A glutamate on a loop of the target, a plasmid pRiA4b ORF-3 family protein from Flammeovirgaceae, marked the spot where the binder's first and fourth helices converged. Around it lay an acidic surface interrupted by aromatic and aliphatic side chains. The binder was a helical minibinder of 63 residues. All complexes described here were modeled, and the binding outcomes were predicted from them rather than measured.

Target sequence: MSGKVYQFKMNLVEAKPPIWRRFQVYADITFEELHYIIQTVMEWGDNHLWAFTIPGVKGVITPDLEEAESDDKDPQETVLSDLVKEEKATIMYEYDFGDSWLHELKLEKILEPEDGKFYPNCEMGMGAGPLENVGGIWGYMRVLEALKNPKDDEHKEVKRWFKEMEMEDYDPSYFDASEVSAWLRELYED

Starting binder sequence: RRDFDRFIRKQLLAQLKALLKKHGIDVKGMTLEDRVEAARNNPDISKTPRFRKIRRRYRKLLR

Here is the predicted structure of the unmutated complex.
């Protein structure tokens, strides 16, 4: 897998409407690097613990080494292509063990890198990355429901909160893959 | 130190570089603080939803 590119489709589990990203990474990155790429495409700040789990692989891949079990793996030392080798393979990624932002990554394609193309990149996606610290996906969807419906009992309170947080221009449907790819380039270009 | 090395600081540097470059501003030699100030002082940038989100994240970093 050295020198190959993995194309993933990542879905935020339970999100309605769907929130997802299609992105490409070198197959020989570490799981720590994959974590940072996910944080970037979701526009999250790496403020919480996280873990990857892979069906059929014992243990979790997590930076939480003080609570690590014997089969758990250090993300800094675990190469993506050592554990994920076939198209249709699935990886689960949990960010924030309190809010439990659960993602399913599906390896769609194993590709040769294209001449003139930068990796990592984001090809496509849908929906803004959720606001953090709102009670996970269910709390987020409740906030959006309240914001959307002027007759909702919490509409005025949520709208006031958005004003106080300077989020009056927040658009939960906004996603721009070219913008995110530019950020990935700036993070990884030497 | 710890705040200097945090990933959110690296993200903000990348986001501001992309945003300023889009508006023709070179960030060579500019700190994060310099980039925020340059964006804030440019009327074509400072009122954009993208910059407002960057500014909010930056303020949270300073806390």
């Amino acid at each position: 897998m050295s020198g190959k590119v993995y194309q993933f489709k990542m879905n935020l589990v339970e999100a309605k409407p769907p929130i997802w990203r299609r992105f490409q990474v070198y197959a020989d990155i570490t799981f720590e690097e994959l974590h940072y790429i996910i944080q970037t495409v979701m526009e999250w700040g790496d403020n919480h613990l996280w873990a990857f789990t892979i069906p059929g692989v014992k243990g979790v891949i997590t930076p939480d080494l003080e609570e690590a079990e014997s089969d758990d793996k250090d993300p800094q030392e675990t190469v993506l292509s050592d554990l994920v080798k076939e198209e249709k393979a699935t990886i689960m990624y949990e960010y924030d063990f309190g809010d439990s932002w659960l993602h399913e990554l599906k390896l769609e394609k194993i590709l040769e890198p294209e001449d003139g193309k930068f990796y990592p990149n984001c090809e496509m996606g849908m929906g803004a990355g959720p606001l953090e610290n709102v009670g996970g996906i269910w709390g987020y969807m409740r906030v959006l429901e309240a914001l959307k419906n002027p007759k909702d009992d919490e509409h005025k309170e949520v709208k006031r909160w958005f004003k106080e947080m300077e989020m009056e221009d927040y658009d939960p449907s906004y996603f721009d893959a070219s913008e995110v790819s530019a950020w990935l380039r700036e993070l990884y270009e030497d | 130190r710890r705040d200097f090395d945090r990933f959110i600081r690296k993200q903000l540097l990348a986001q501001l570089k992309a945003l300023l470059k889009k508006h023709g501003i070179d960030v060579k030699g500019m700190t994060l603080e310099d980039r925020v100030e340059a964006a804030r002082n440019n009327p074509d940038i400072s009122k954009t939803p993208r910059f407002r989100k960057i500014r909010r994240r930056y303020r949270k970093l300073l806390r």

That glutamate, Glu43, initially formed salt bridges with binder Arg50 and Lys53 and a hydrogen bond with binder Gln15. Each variant was compared with its parent, the best design up to that point.

## Variant 1

With Phe7Met and Arg56Met, predicted binding weakened sharply. In the parent, Phe7 on helix 1 lay against target Tyr36, Gln39 and Asp46, and Arg56 on helix 4 against target Met167. The variant could not be placed reliably on the target, so its contacts offered no explanation. The starting design was kept.

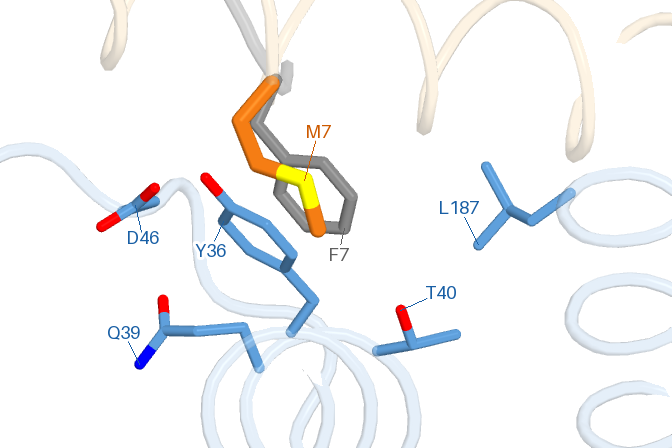
Phe7Met near target Tyr36, Gln39 and Asp46, with the old side chain in gray, the new one in orange and target residues in blue. Dashes in these pictures mark polar contacts in a single prediction; the description keeps to bonds found in a majority of the models.

## Variant 2

Pro49Leu with Arg52Lys seemed to hurt predicted binding severely. On helix 4, Pro49 had grazed target Asp169, while Arg52 had formed a salt bridge with it. No dependable binding geometry emerged for the variant, and neither replacement could be singled out. Both were dropped.

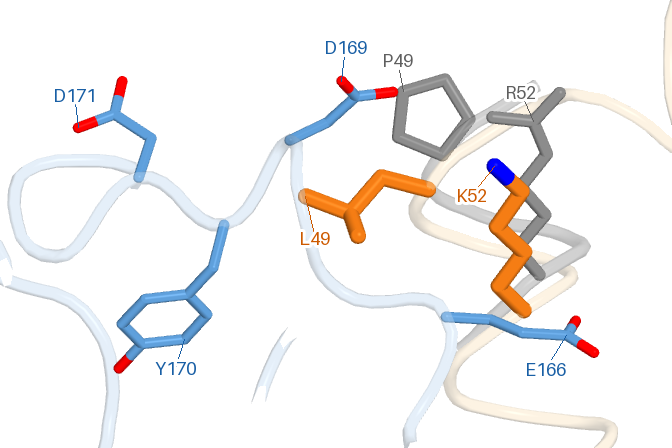
Pro49Leu and Arg52Lys beside target Glu166, Asp169, Tyr170 and Asp171.

## Variant 3

The predicted outcome of Gln11Leu and Pro49Gln for engagement of the target was a loss. Leu11 on helix 1 contacted target Leu187 but could not reproduce the glutamine's hydrogen bond to the target Trp44 backbone. Gln49 met target Asp169 more fully than proline had. Binder Gln15 and Lys53 also lost contacts with target Glu43, which may have contributed. The parent was retained.

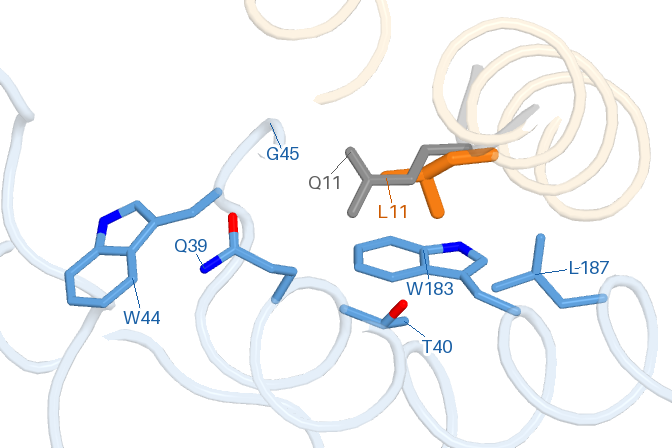
Gln11Leu among target Thr40, Trp44, Trp183 and Leu187.

## Variant 4

The Phe7Tyr, Lys17Asn and Arg56Leu variant was expected to bind about as well as the parent. Tyr7 stayed against target Tyr36 and hydrogen-bonded to the target Trp44 backbone, while binder Gln11 switched from that backbone to target Thr40. Asn17 still touched target Glu186 but lacked the salt bridge, and position 56 moved from target Met167 to Glu166. Gains and losses may have balanced, and the parent stood.

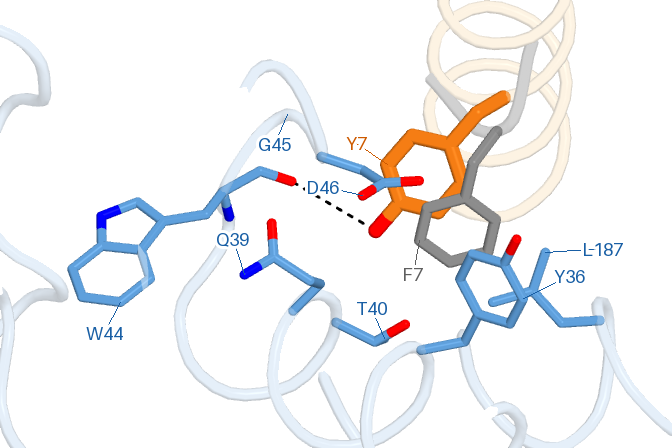
Phe7Tyr beside target Tyr36, Trp44, Gly45 and Asp46.

## Variant 5

The modeled affinity of the Ile8Ser and Pro49Gln variant was higher than the parent's. Position 8 only brushed target Gly45, before and after. Whereas Pro49 had skimmed target Asp169, Gln49 rested on target Tyr170 and Asp171 and hydrogen-bonded to the latter's backbone, an interaction well suited to an amide. Binder Gln11 and Lys53 gained hydrogen bonds to target Thr40 and the Gly129 backbone, respectively. These polar contacts plausibly helped, and both replacements were carried forward.

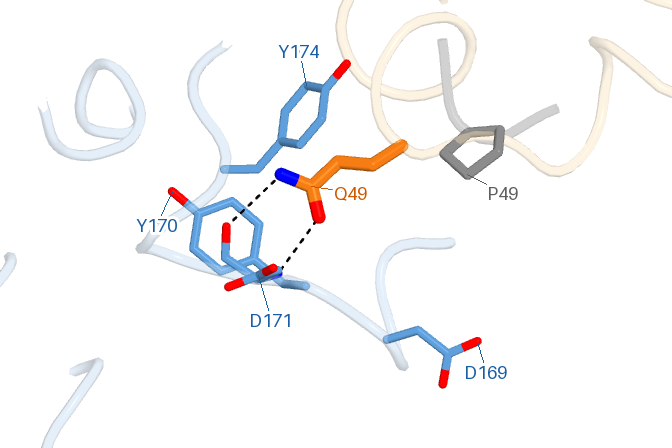
Pro49Gln next to target Asp169, Tyr170 and Asp171.

## Variant 6

Against the target, the Gln15Met and Lys53Arg variant was predicted to perform better than the parent. Met15 lay on target Trp183 as glutamine had, but offered the indole a less polar partner. Arg53 kept the lysine's salt bridge to target Glu43 and its hydrogen bond to the Gly129 backbone, and it also reached the Pro130 backbone. A guanidinium can serve several acceptors at once, which probably suited these loops. The effects were not separable, and both replacements entered the parent.

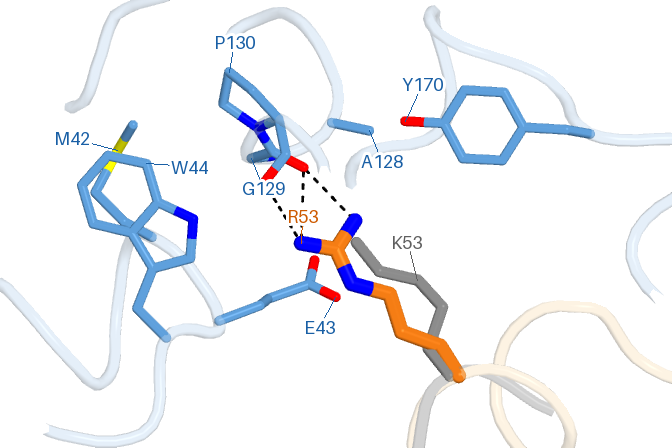
Lys53Arg among target Glu43, Gly129 and Pro130.

## Variant 7

With Ala14Val, Arg50Gln and Arg57Leu, computed binding became far weaker. Gln50 hydrogen-bonded to target Tyr174 and Glu179 but gave up the arginine's salt bridges to Glu43 and Glu179 and its packing against Trp183. Val14 added target Trp183 to the alanine's contacts with Glu186 and Leu187, and position 57 remained peripheral. Removing a positive charge between carboxylates was a plausible cause, though not an isolated one. The variant was discarded.

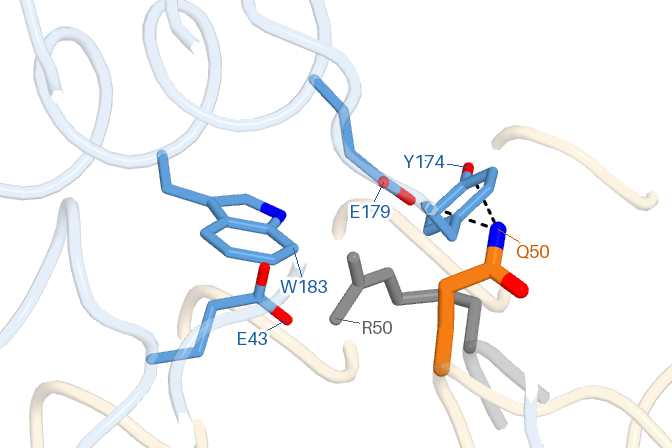
Arg50Gln with target Glu43, Tyr174, Glu179 and Trp183.

## Variant 8

Ser8Leu, Arg53Tyr and Arg56Ser together appeared to hurt modeled binding badly. In the parent, Ser8 sat against target Gly45, Arg53 paired with target Glu43, and Arg56 lay on target Met165. Tyrosine could not have supplied that salt bridge, but the variant's placement was too uncertain to show what had changed. None of the replacements was kept.

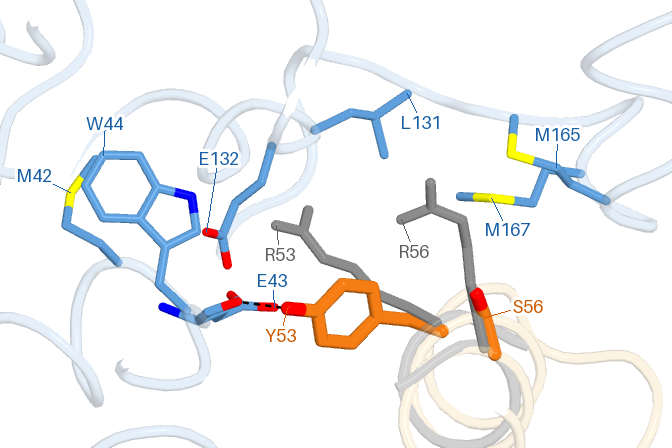
Arg53Tyr and Arg56Ser near target Glu43, Met165 and Met167.

## Variant 9

The computed outcome of Arg55Phe and Arg57Leu was essentially no change in binding. Phe55 lost the arginine's salt bridge to target Glu166 and found no consistent partner, while Leu57 settled on target Trp44, which Arg57 had only grazed. Either the bridge was dispensable or new contacts, including one between binder Lys22 and target Glu179, compensated. Tolerance of Arg57Leu here made it a less likely cause of the loss in variant 7. The parent was unchanged.

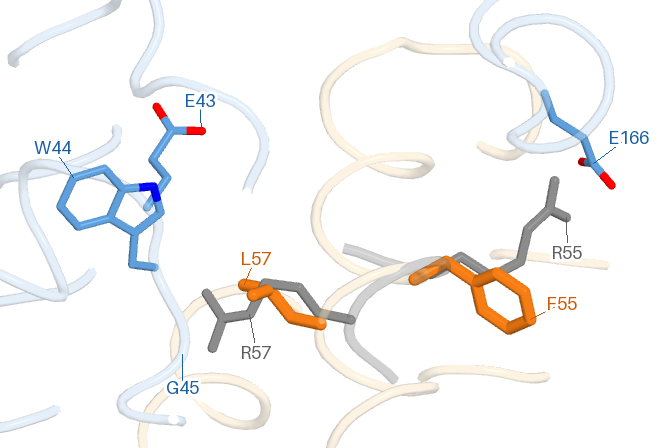
Arg55Phe and Arg57Leu with target Glu43, Trp44, Gly45 and Glu166.

## Variant 10

For the Phe4Gly, Ala18Val and Arg52Lys variant, predicted affinity exceeded that of the parent. Val18 packed against target Ala182 and Trp183, which alanine had scarcely reached, and may have filled a hydrophobic gap. Lys52 preserved the arginine's hydrogen bond to the target Glu166 backbone and added contact with Met167. Position 4 stayed at the margin, near target Asp46. All three replacements were adopted together, including Arg52Lys, which had fared poorly alongside Pro49Leu.

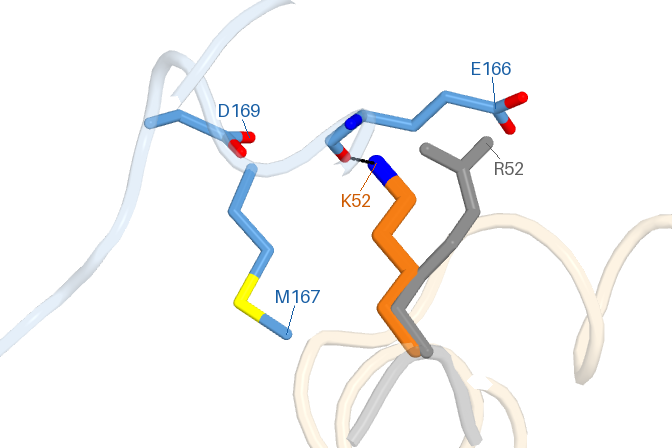
Arg52Lys beside target Glu166, Met167 and Asp169.

## Variant 11

In the predictions, the Arg2Glu and Gln11Leu variant performed on par with the parent. Binder position 2 had no stable target contact in either form. Leu11 exchanged hydrogen bonds with target Thr40 and the Trp44 backbone for packing against Thr40 and Trp183. Unlike in variant 3, the leucine reached the tryptophan, which perhaps offset the lost bonds. Neither replacement was taken up.

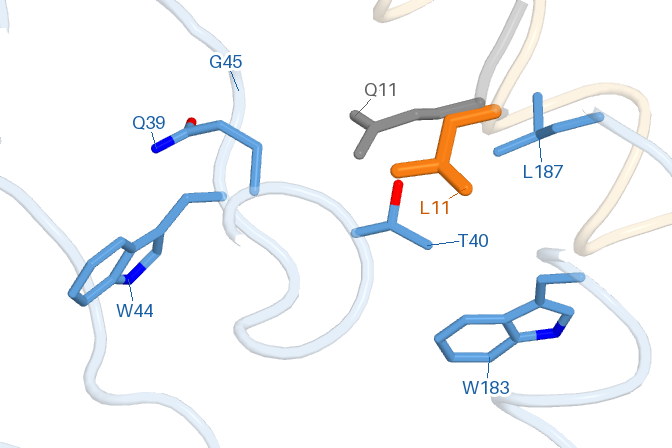
Gln11Leu near target Thr40, Trp44 and Trp183.

## Variant 12

The Gln11Leu, Asp34Glu and Arg56Leu variant was expected to bind much as the parent did. Leu11 again traded hydrogen bonds for contact with target Thr40 and Trp183, and position 34 on helix 2 remained outside the interface. Leu56 retained the arginine's contact with target Met165 but not Met167, suggesting that charge was not essential there. The parent was kept.

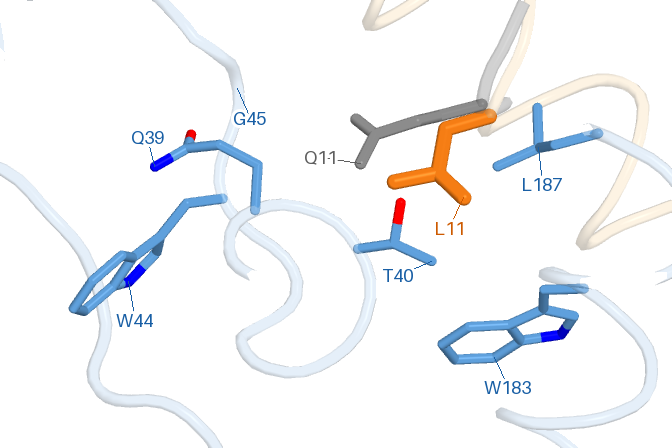
Gln11Leu with target Gln39, Thr40, Trp44 and Trp183.

## Variant 13

With Asp26Ser and Lys60Met, predicted binding held steady. Position 26, in a binder loop, made no lasting contact before or after. Lys60 had skimmed target Asn133, and Met60 lightly touched both that residue and Asn47. Such peripheral positions probably contributed little, and neither replacement was carried forward.

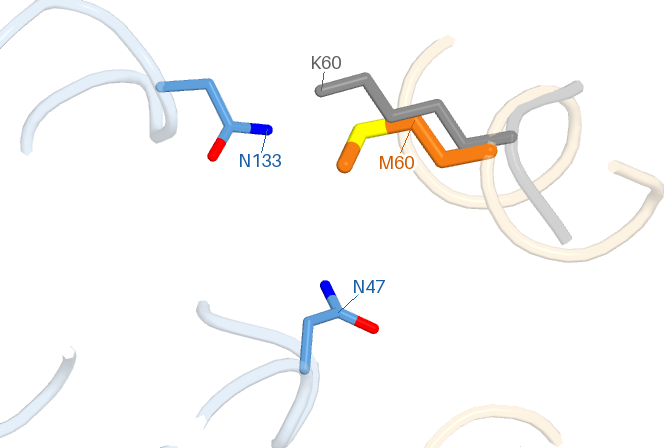
Lys60Met near target Asn47 and Asn133.

## Variant 14

Lys10Ser, Ala14Ile and Met15Glu seemed to hurt computed binding. Ser10 lost a faint contact with target Leu187, and Ile14 extended beyond target Glu186 and Leu187 to Trp183. Glu15 stayed on that tryptophan but brought a carboxylate to an already acidic surface. Binder Gln11 also lost its bond to the target Trp44 backbone. Repulsion, crowding or both may have been responsible, and the parent remained.

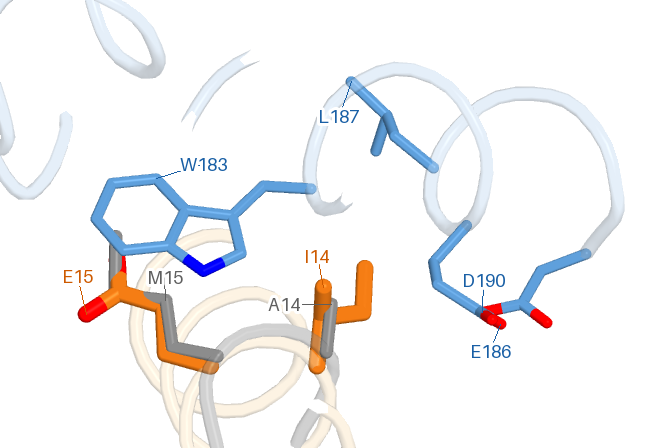
Ala14Ile and Met15Glu beside target Trp183, Glu186 and Leu187.

## Variant 15

The modeled outcome of Gly4Asn, Val18Ala and Arg57Val was a loss of affinity. Ala18 largely withdrew from target Ala182 and Trp183, and Val57 lacked the arginine's hydrogen bond to the target Glu43 backbone. Asn4 lost the glycine's slight contacts. The result was consistent with a useful role for Val18 without isolating it, and the variant was set aside.

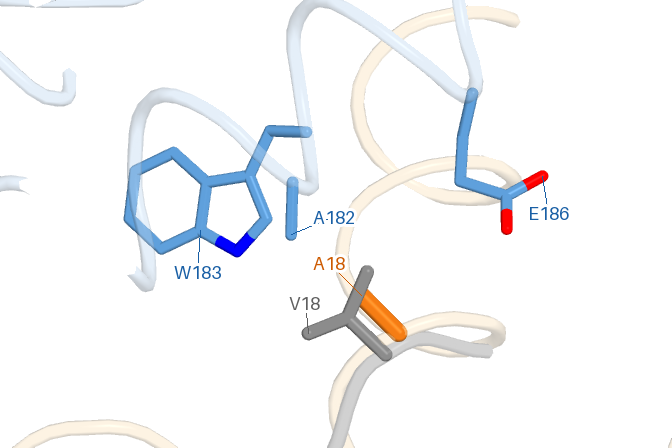
Val18Ala next to target Ala182, Trp183 and Glu186.

## Variant 16

The Gly4Asn and Ala14Trp variant was expected to bind far less avidly than the parent. Asn4 only brushed target Asp46. Trp14 kept the alanine's contacts with target Glu186 and Leu187 and added a hydrogen bond to Asp190, so the contacts did not explain the loss. However, valine, isoleucine and tryptophan at position 14 had all accompanied declines, suggesting that a small residue let the binder and target helices approach closely. Both replacements were dropped.

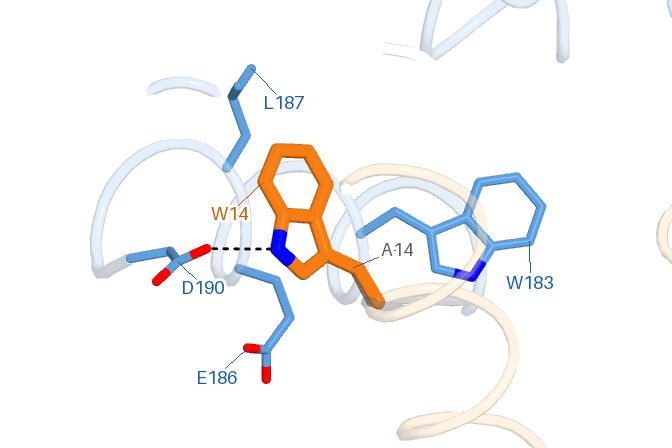
Ala14Trp among target Glu186, Leu187 and Asp190.

## Variant 17

The predicted affinity of the Phe7Arg and Gln49Val variant was much lower than the parent's. Arg7 kept contact with target Tyr36 and formed a salt bridge with Glu32, but left Asp46. Val49 lay against target Asp169 and Tyr170 without the glutamine's bond to the Asp171 backbone. The new salt bridge apparently could not make up for losing the aromatic ring, the amide or both. The parent was retained.

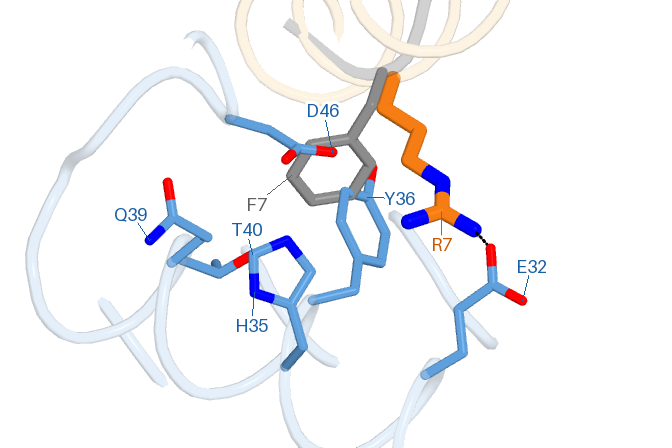
Phe7Arg near target Glu32, Tyr36 and Asp46.

## Final design and site preferences

The best design was variant 10, which carried Phe4Gly, Ile8Ser, Gln15Met, Ala18Val, Pro49Gln, Arg52Lys and Lys53Arg. It was predicted to bind far better than the starting design, and its interface was modeled with confidence.

Final binder sequence: RRDGDRFSRKQLLAMLKVLLKKHGIDVKGMTLEDRVEAARNNPDISKTQRFKRIRRRYRKLLR

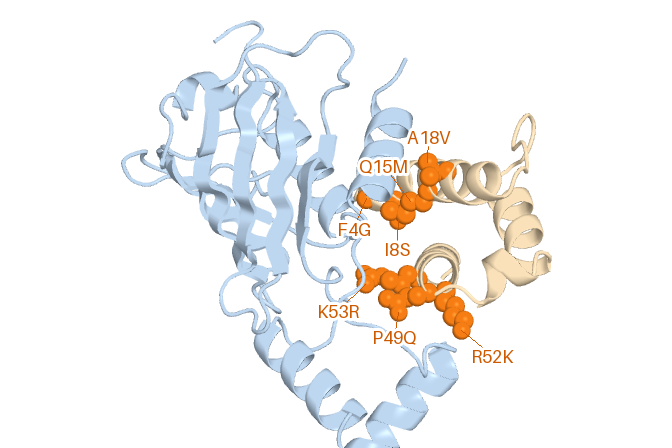
The final complex, with the target in pale blue, the binder in pale orange and side chains that differ from the start as orange spheres.

On binder helix 1, the predictions favored an aromatic residue at position 7 against target Tyr36, a small one at 14 against Glu186 and Leu187, and hydrophobic side chains at 15 and 18 over Trp183. Binder position 11 suited a glutamine bonded to target Thr40 and the Trp44 backbone, although leucine was tolerated in the later parent.

On binder helix 4, they favored arginines at 50 and 53 around target Glu43, a glutamine at 49 reaching the Asp171 backbone, and a lysine at 52 beside Glu166 and Met167. Binder positions 55, 56, 57 and 60 accepted some hydrophobic replacements without gain.

The predictions argued against bulk at binder position 14, an acid at 15, loss of the ring at 7 and loss of positive charge at 50 or 53. Because every variant combined replacements, these preferences remained inferences from the series as a whole.